Designing a nanobody against a bacterial DUF3830 family protein

A tryptophan sits in a loop of the target, a bacterial protein of the DUF3830 family, at a site that also offers glutamates and small nonpolar residues. Our binder is a nanobody, numbered sequentially along its chain rather than by an antibody scheme. Every structure and every change in binding here is computed, and none is measured.

The target: MTSADGWWFQREWSDFRRGSTHVRVRWPGGEAVARLFDEGVPRTASGFAAALPMEVPFVHVAWSGEMLMGCETYRFGATEPENAVRLVRPGDLTWDHKFGELCVAYGDAECRLPSGPNTVVVFGAVVEGLDALARFCRERRFAGVGALRFEPIGERGRRA

The starting nanobody: EVQLQASGGGLVQAGGSLRLSCAASRSISSFIFMGWYRQAPGKQRELVASILRNGRTNYPDSVKGRFAISRDNAENTVYLQMNSLKPEDTAVYYCNTLDKSLRNFWGQGTQVTVSS

Computed backbone of the complex, before any changes:
């Protein structure tokens, strides 16, 4: 372990969950709001925001727990991890630079590789409407792939 | 608008192999996701193999190294090769696709039964 990035507690102690940009998450039965960590994870969060609007097909990855994985490769102009962590929280938006993999943890989840635990960039989190989003995400286990649409919030949610 | 016909299930002894096929009614070259799900009695449905448009495959630990998903664009067919089968693999297997318009399609299930 020649790099501090190999120690999980070092990455978890970082206050990377800072930012003010909000985005809307939409699906046929509802919507939610996520906050991007554009101060703590600026390259990934700002790159994601600049790529919006974006419609992402998600498949449920039950082996990671309560998590959906995007079905394509997503890069946002970023190539390196920022404050990558092993542990996620319900509502987290995550990105794995190694595969361009965009995920949503809608509940209790663990990021995994075939070889074991994985680290990911947590670049945002759902702050409003997580319960409704979680119901939609849970249904994907049986209904198959479903899409979430990420959109900029034009007036920072004041009219919502 | 896309019909999927799943086949290849059956009864097999533990340690044996089966190949499932999922034939599509139109070209599969534009599908962004193709996957196989299974559901055993009394259990929740689970994804056991997926292949994305970019060729990346994913498998849960329970089948990794034993199952392989592939696609044949000339035959408009997605396959699941299942090797070293175990009684725990007994389930109804369903193929699933997502086209480029984000429309979700399911085949009818095919029963796989693995006897000890």
């Amino acid at each position: 372990m020649t790099s501090a990035d190999g120690w999980w507690f070092q990455r978890e102690w970082s206050d990377f969950r800072r930012g003010s940009t909000h985005v809307r998450v939409r699906w046929p039965g509802g919507e939610a709001v996520a906050r991007l960590f554009d101060e703590g994870v600026p390259r990934t969060a700002s790159g994601f925001a600049a790529a919006l609007p974006m419609e992402v097909p998600f498949v449920h990855v039950a082996w990671s727990g309560e998590m959906l994985m995007g079905c394509e490769t997503y890069r946002f102009g970023a190539t390196e991890p920022e404050n990558a962590v092993r542990l996620v929280r319900p509502g987290d938006l995550t990105w794995d630079h190694k595969f361009g993999e965009l995920c949503v943890a809608y509940g209790d989840a663990e990021c995994r590789l075939p070889s074991g635990p994985n680290t990911v960039v947590v670049f945002g989190a759902v702050v409003e409407g997580l319960d409704a989003l979680a119901r939609f995400c849970r249904e994907r286990r049986f209904a198959g792939v479903g899409a979430l649409r990420f959109e900029p919030i034009g007036e920072r949610g004041r009219r919502a | 608008e896309v019909q999927l016909q799943a086949s290849g299930g059956g009864l097999v002894q533990a340690g044996g192999s089966l190949r499932l096929s999922c034939a599509a009614s139109r070209s599969i070259s534009s599908f962004i996701f193709m996957g196989w799900y299974r559901q055993a009695p009394g259990k929740q449905r689970e994804l056991v193999a997926s292949i994305l448009r970019n060729g990346r495959t994913n498998y849960p630990d329970s089948v990794k190294g034993r199952f392989a998903i592939s696609r044949d664009n000339a035959e408009n067919t997605v396959y699941l090769q299942m090797n070293s089968l175990k009684p725990e693999d007994t389930a109804v297997y369903y193929c699933n696709t997502l086209d480029k318009s984000l429309r979700n399609f399911w085949g009818q299930g095919t029963q796989v039964t693995v006897s000890s």

Each variant carries replacements in the binder and is compared with the incumbent, the best design so far.

What happens to binding when the binder carries R56W? Binding probably deteriorates. Arg56, in CDR2, lies against the target's Phe99 and forms a salt bridge with its Glu101. Tryptophan touches both but has no charge, so the lost pairing is the likely cost.

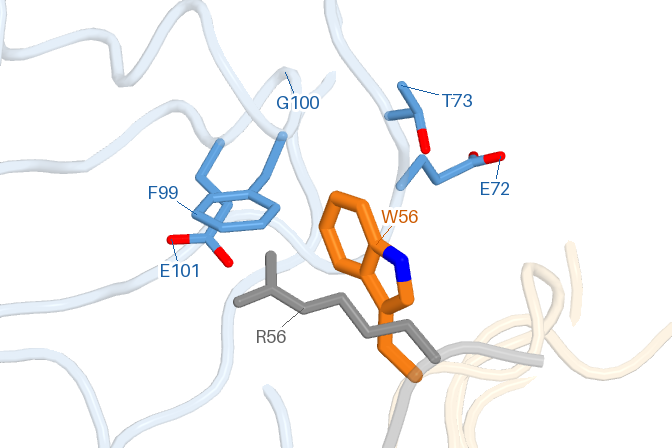
R56W near the target's Phe99 and Glu101, with the old side chain gray, the new one orange and target residues blue. Throughout, dashed lines are the polar contacts of just the one model drawn; the discussion ignores those that don't recur across predictions.

Does L98H+N104Q help or hurt? It is predicted to hurt. In CDR3, Leu98 rests on the target's Pro57 and Val145, and Asn104 hydrogen-bonds to the Val145 backbone. Histidine gains a bond to that backbone but leaves Pro57, while glutamine only grazes Ala143 and Gly144. Either replacement could be responsible.

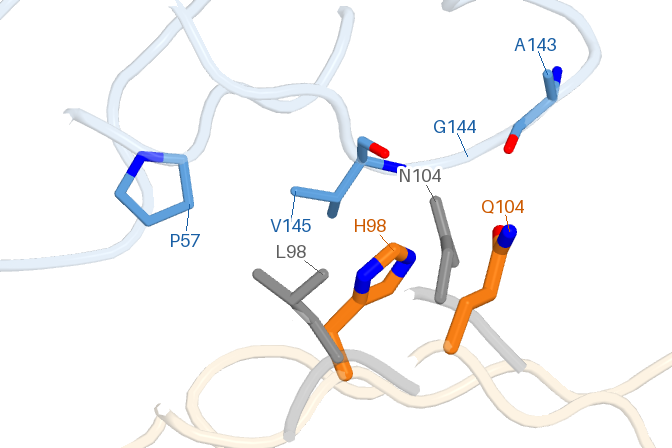
L98H+N104Q with the target's Pro57, Ala143, Gly144 and Val145.

Does L98I+L102K improve binding, or is it a liability? It's a predicted liability. Isoleucine keeps the target's Val145 but loses Pro57. Leu102, also in CDR3, lies against the target's Glu55 and Pro57; lysine keeps the proline and bonds to the glutamate's backbone, without forming a salt bridge. This patch may prefer leucine's shape and nonpolar surface.

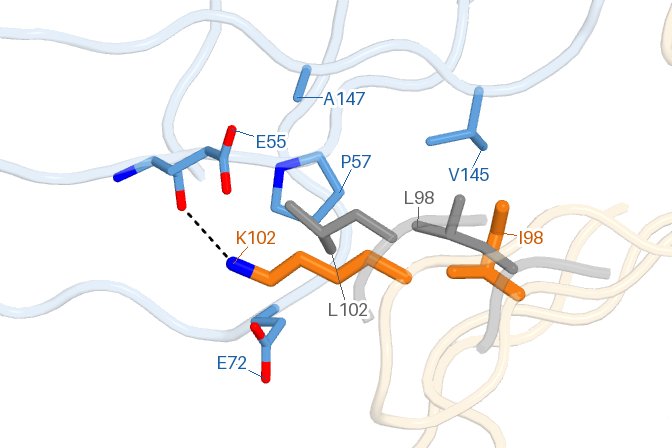
L98I+L102K with the target's Glu55, Pro57 and Val145.

What does N104R do to binding? Binding probably deteriorates sharply. The complex can no longer be modelled with confidence, so there are no new contacts to read. A long, charged arginine may fit poorly where asparagine meets the backbone of the target's Val145.

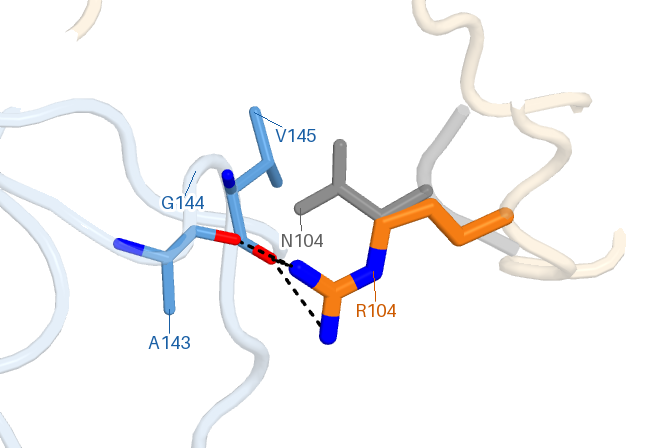
N104R with the target's Ala143, Gly144 and Val145.

Does R56Y+N58Y help or hurt? It is predicted to hurt badly, with no reliable placement of the binder. Tyrosine cannot reproduce Arg56's salt bridge to the target's Glu101, and it is much bulkier than Asn58, which sits against the target's Trp63. The two CDR2 effects cannot be separated.

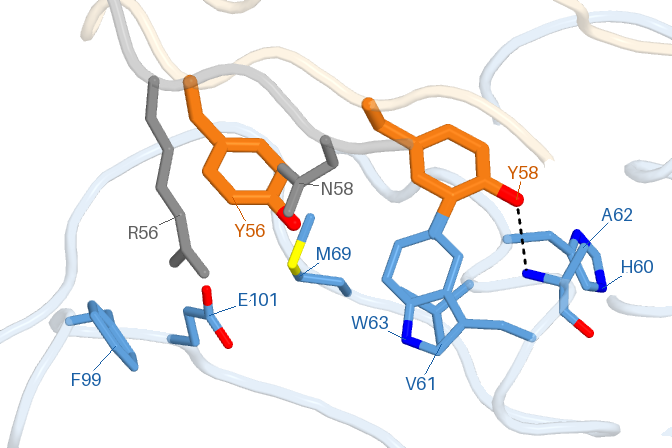
R56Y+N58Y with the target's Trp63, Phe99 and Glu101.

Is L102N an improvement or a liability? A liability, by prediction. Asparagine still reaches the target's Pro57 but drops Glu55. This replacement stands alone, which strengthens the inference that leucine's nonpolar bulk is useful here.

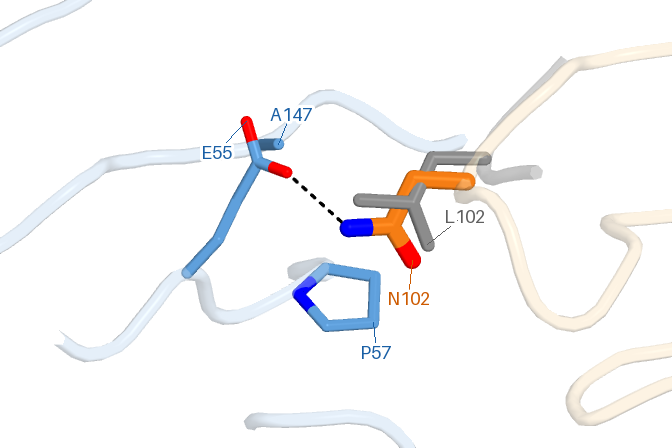
L102N with the target's Glu55 and Pro57.

What happens when the binder carries N58Q? Binding probably improves. Where asparagine lies against the target's Trp63, glutamine contacts Ala62 and hydrogen-bonds to its backbone. The binder's Pro60 now touches Ala62 too. One extra methylene apparently brings the amide within reach of the loop's main chain. This variant becomes the incumbent.

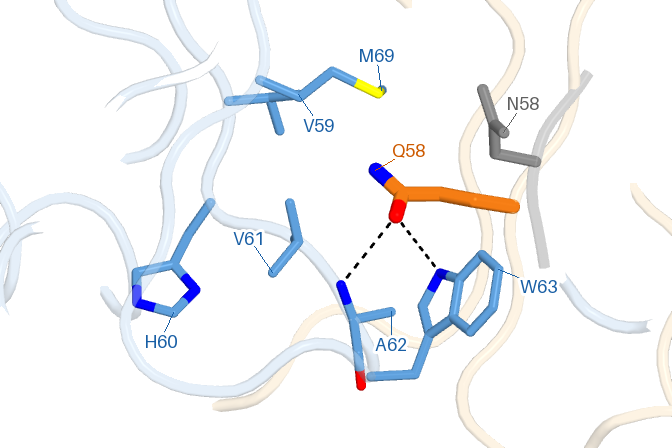
N58Q with the target's Ala62 and Trp63.

Does I28V+N104Q help or hurt? It is predicted to help. Position 28, in CDR1, makes no lasting target contact with either side chain. Gln104 keeps the bond to the target's Val145 backbone, adds one to the Ala143 backbone, and settles against Gly144 and Val145. That makes it the plausible contributor, though it is not isolated, and it made poor contact alongside His98, so context seems to matter. Both replacements carry forward.

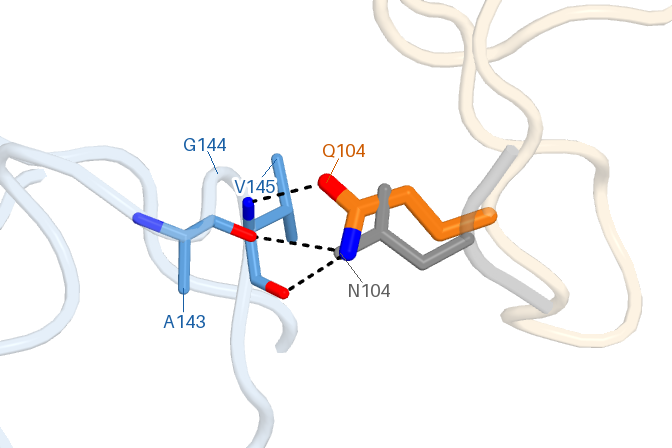
N104Q with the target's Ala143, Gly144 and Val145.

Does R53T+Y59L improve binding, or is it a liability? It's a large predicted liability. Arg53, in CDR2, forms a salt bridge with the target's Glu72, and short, neutral threonine holds no contact. Leucine at 59, like tyrosine, merely brushes the target's Ala62 and Trp63. The binder's Gln104 also loses its bond to Ala143, but the missing salt bridge is the leading suspect.

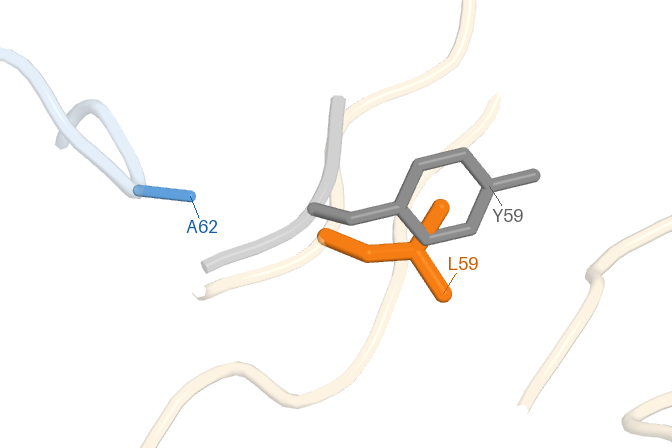
Y59L beside the target's Ala62.

How does binding respond to R53K+R56I? It probably deteriorates greatly. Lysine keeps the positive charge yet fails to hold the target's Glu72, suggesting that arginine's reach and forked tip matter. Ile56 leaves the target's Phe99 and hardly meets Glu101, so both salt bridges disappear together.

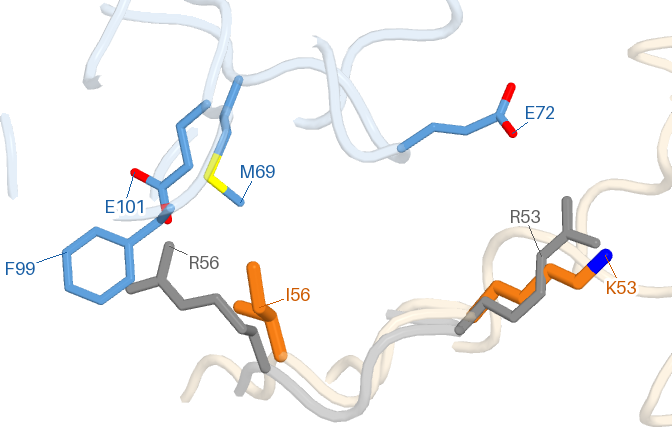
R53K+R56I with the target's Glu72, Phe99 and Glu101.

Does R53L+L98W help or hurt? The prediction is that it hurts a great deal. Leu53 loses the target's Glu72, and Trp98 keeps Val145 but not Pro57. Elsewhere, the binder's Asp61 loses a salt bridge with the target's Arg112, and its Gln104 loses the Ala143 bond and Gly144 contact. Such scattered losses hint that the whole binder shifts.

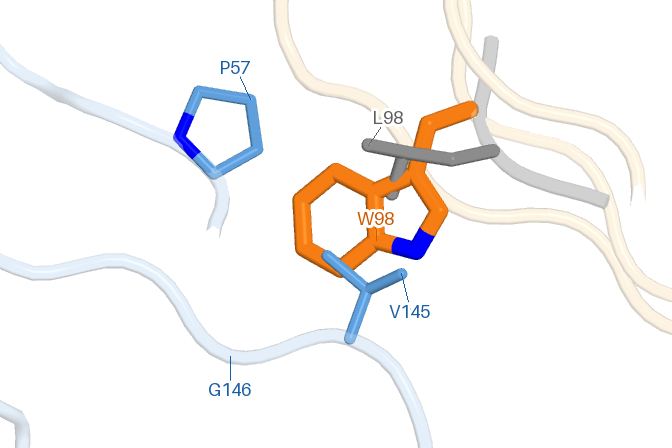
L98W with the target's Pro57 and Val145.

Is N96L an improvement or a liability? Neither; it is predicted to be about neutral. Asn96, in CDR3, scarcely reaches the target's Gly144. Leucine rests against it, but the binder's Gln104 gives up that same contact, so the changes may cancel. The incumbent stays.

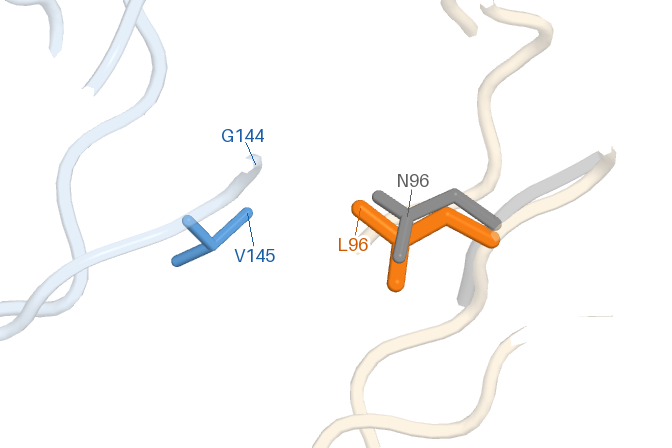
N96L with the target's Gly144 and Val145.

What happens when the binder carries I32F+F33V? Binding probably deteriorates severely. In CDR1, Phe32 meets the target's Pro57 and Glu72, just as isoleucine does. Phe33 spans the target's Val59, Cys71 and Val145, whereas the smaller valine misses Val59. A gap in this nonpolar patch could explain the result, though the added bulk at 32 may contribute.

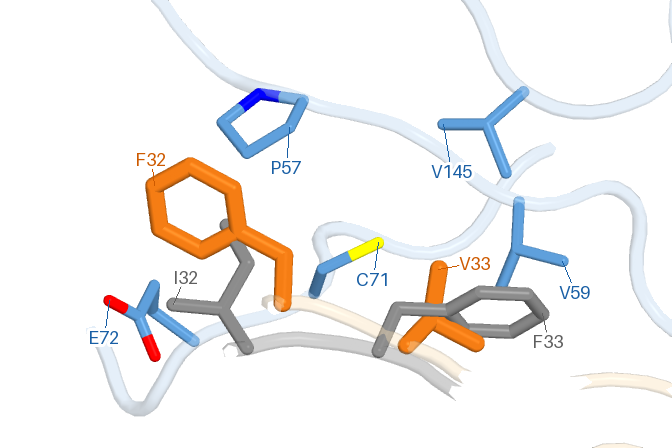
I32F+F33V with the target's Pro57, Val59, Cys71, Glu72 and Val145.

Does F33W+L102Y help or hurt? It is predicted to hurt. Both larger side chains keep their old partners, and Tyr102 adds a hydrogen bond to the target's Glu72. The binder's Gln58 also gains a bond to Glu101, and its Leu98 reaches Cys71. These contacts do not explain the decline.

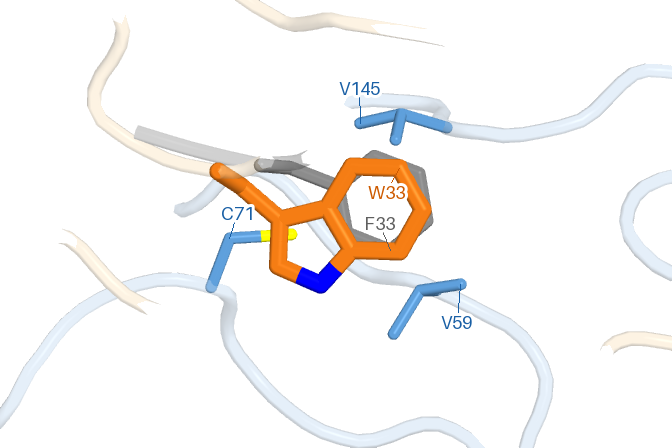
F33W with the target's Val59, Cys71 and Val145.

Does Y59W+K100S improve binding, or is it a liability? It improves predicted binding. Tyr59 only skims the target's Ala62 and Trp63, while the broader tryptophan lies against Trp63 and Pro114, both good partners for an aromatic ring. Position 100, in CDR3, has no stable contact before or after. The binder's Ile32 gains the target's Cys71, and its Gln104 loses the Ala143 bond, so that bond seems dispensable. Trp59 is the likelier cause, although it is not tested alone. Both replacements are kept.

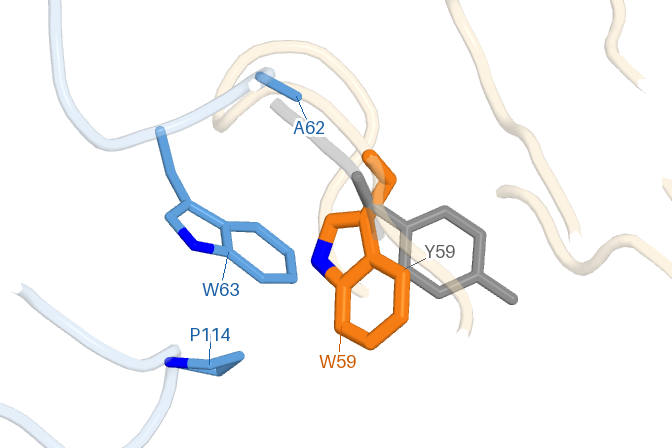
Y59W with the target's Ala62, Trp63 and Pro114.

This incumbent, I28V+N58Q+Y59W+K100S+N104Q, is the best design overall. It has a confidently modelled interface and is predicted to bind far better than the start.

Its sequence: EVQLQASGGGLVQAGGSLRLSCAASRSVSSFIFMGWYRQAPGKQRELVASILRNGRTQWPDSVKGRFAISRDNAENTVYLQMNSLKPEDTAVYYCNTLDSSLRQFWGQGTQVTVSS

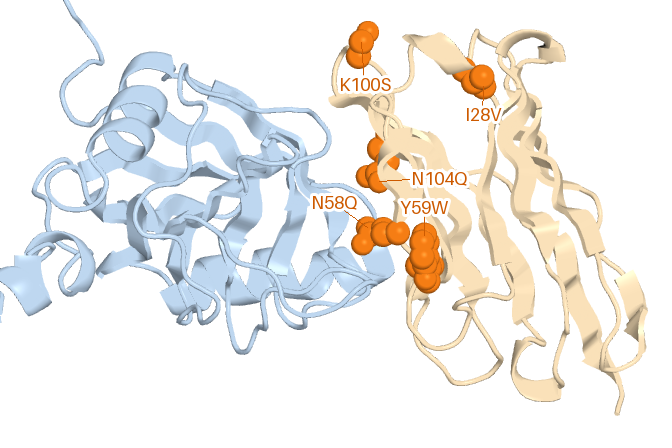
The final complex, with the target pale blue, the binder pale orange and side chains that differ from the start as orange spheres.

What does this target want from a binder? The predictions favor arginines at binder positions 53 and 56, paired with the target's Glu72 and Glu101. They favor Ile32, Phe33, Leu98 and Leu102 over the largely nonpolar surface around the target's Pro57, Val59, Cys71 and Val145. They favor glutamine at 58 and, less certainly, at 104, reaching the target's backbone at Ala62 and Val145, along with a tryptophan at 59 against its Trp63 and Pro114. The binder's framework adds Asp61 opposite Arg112, and Gln44, Arg45 and Trp106 along the target's Phe142 to Gly144, though these positions are never varied.

The predictions argue against giving up either CDR2 arginine, even for lysine at 53, against arginine at 104, and against reshaping the nonpolar side chains that already fit. Extra contacts alone do not guarantee better predicted binding.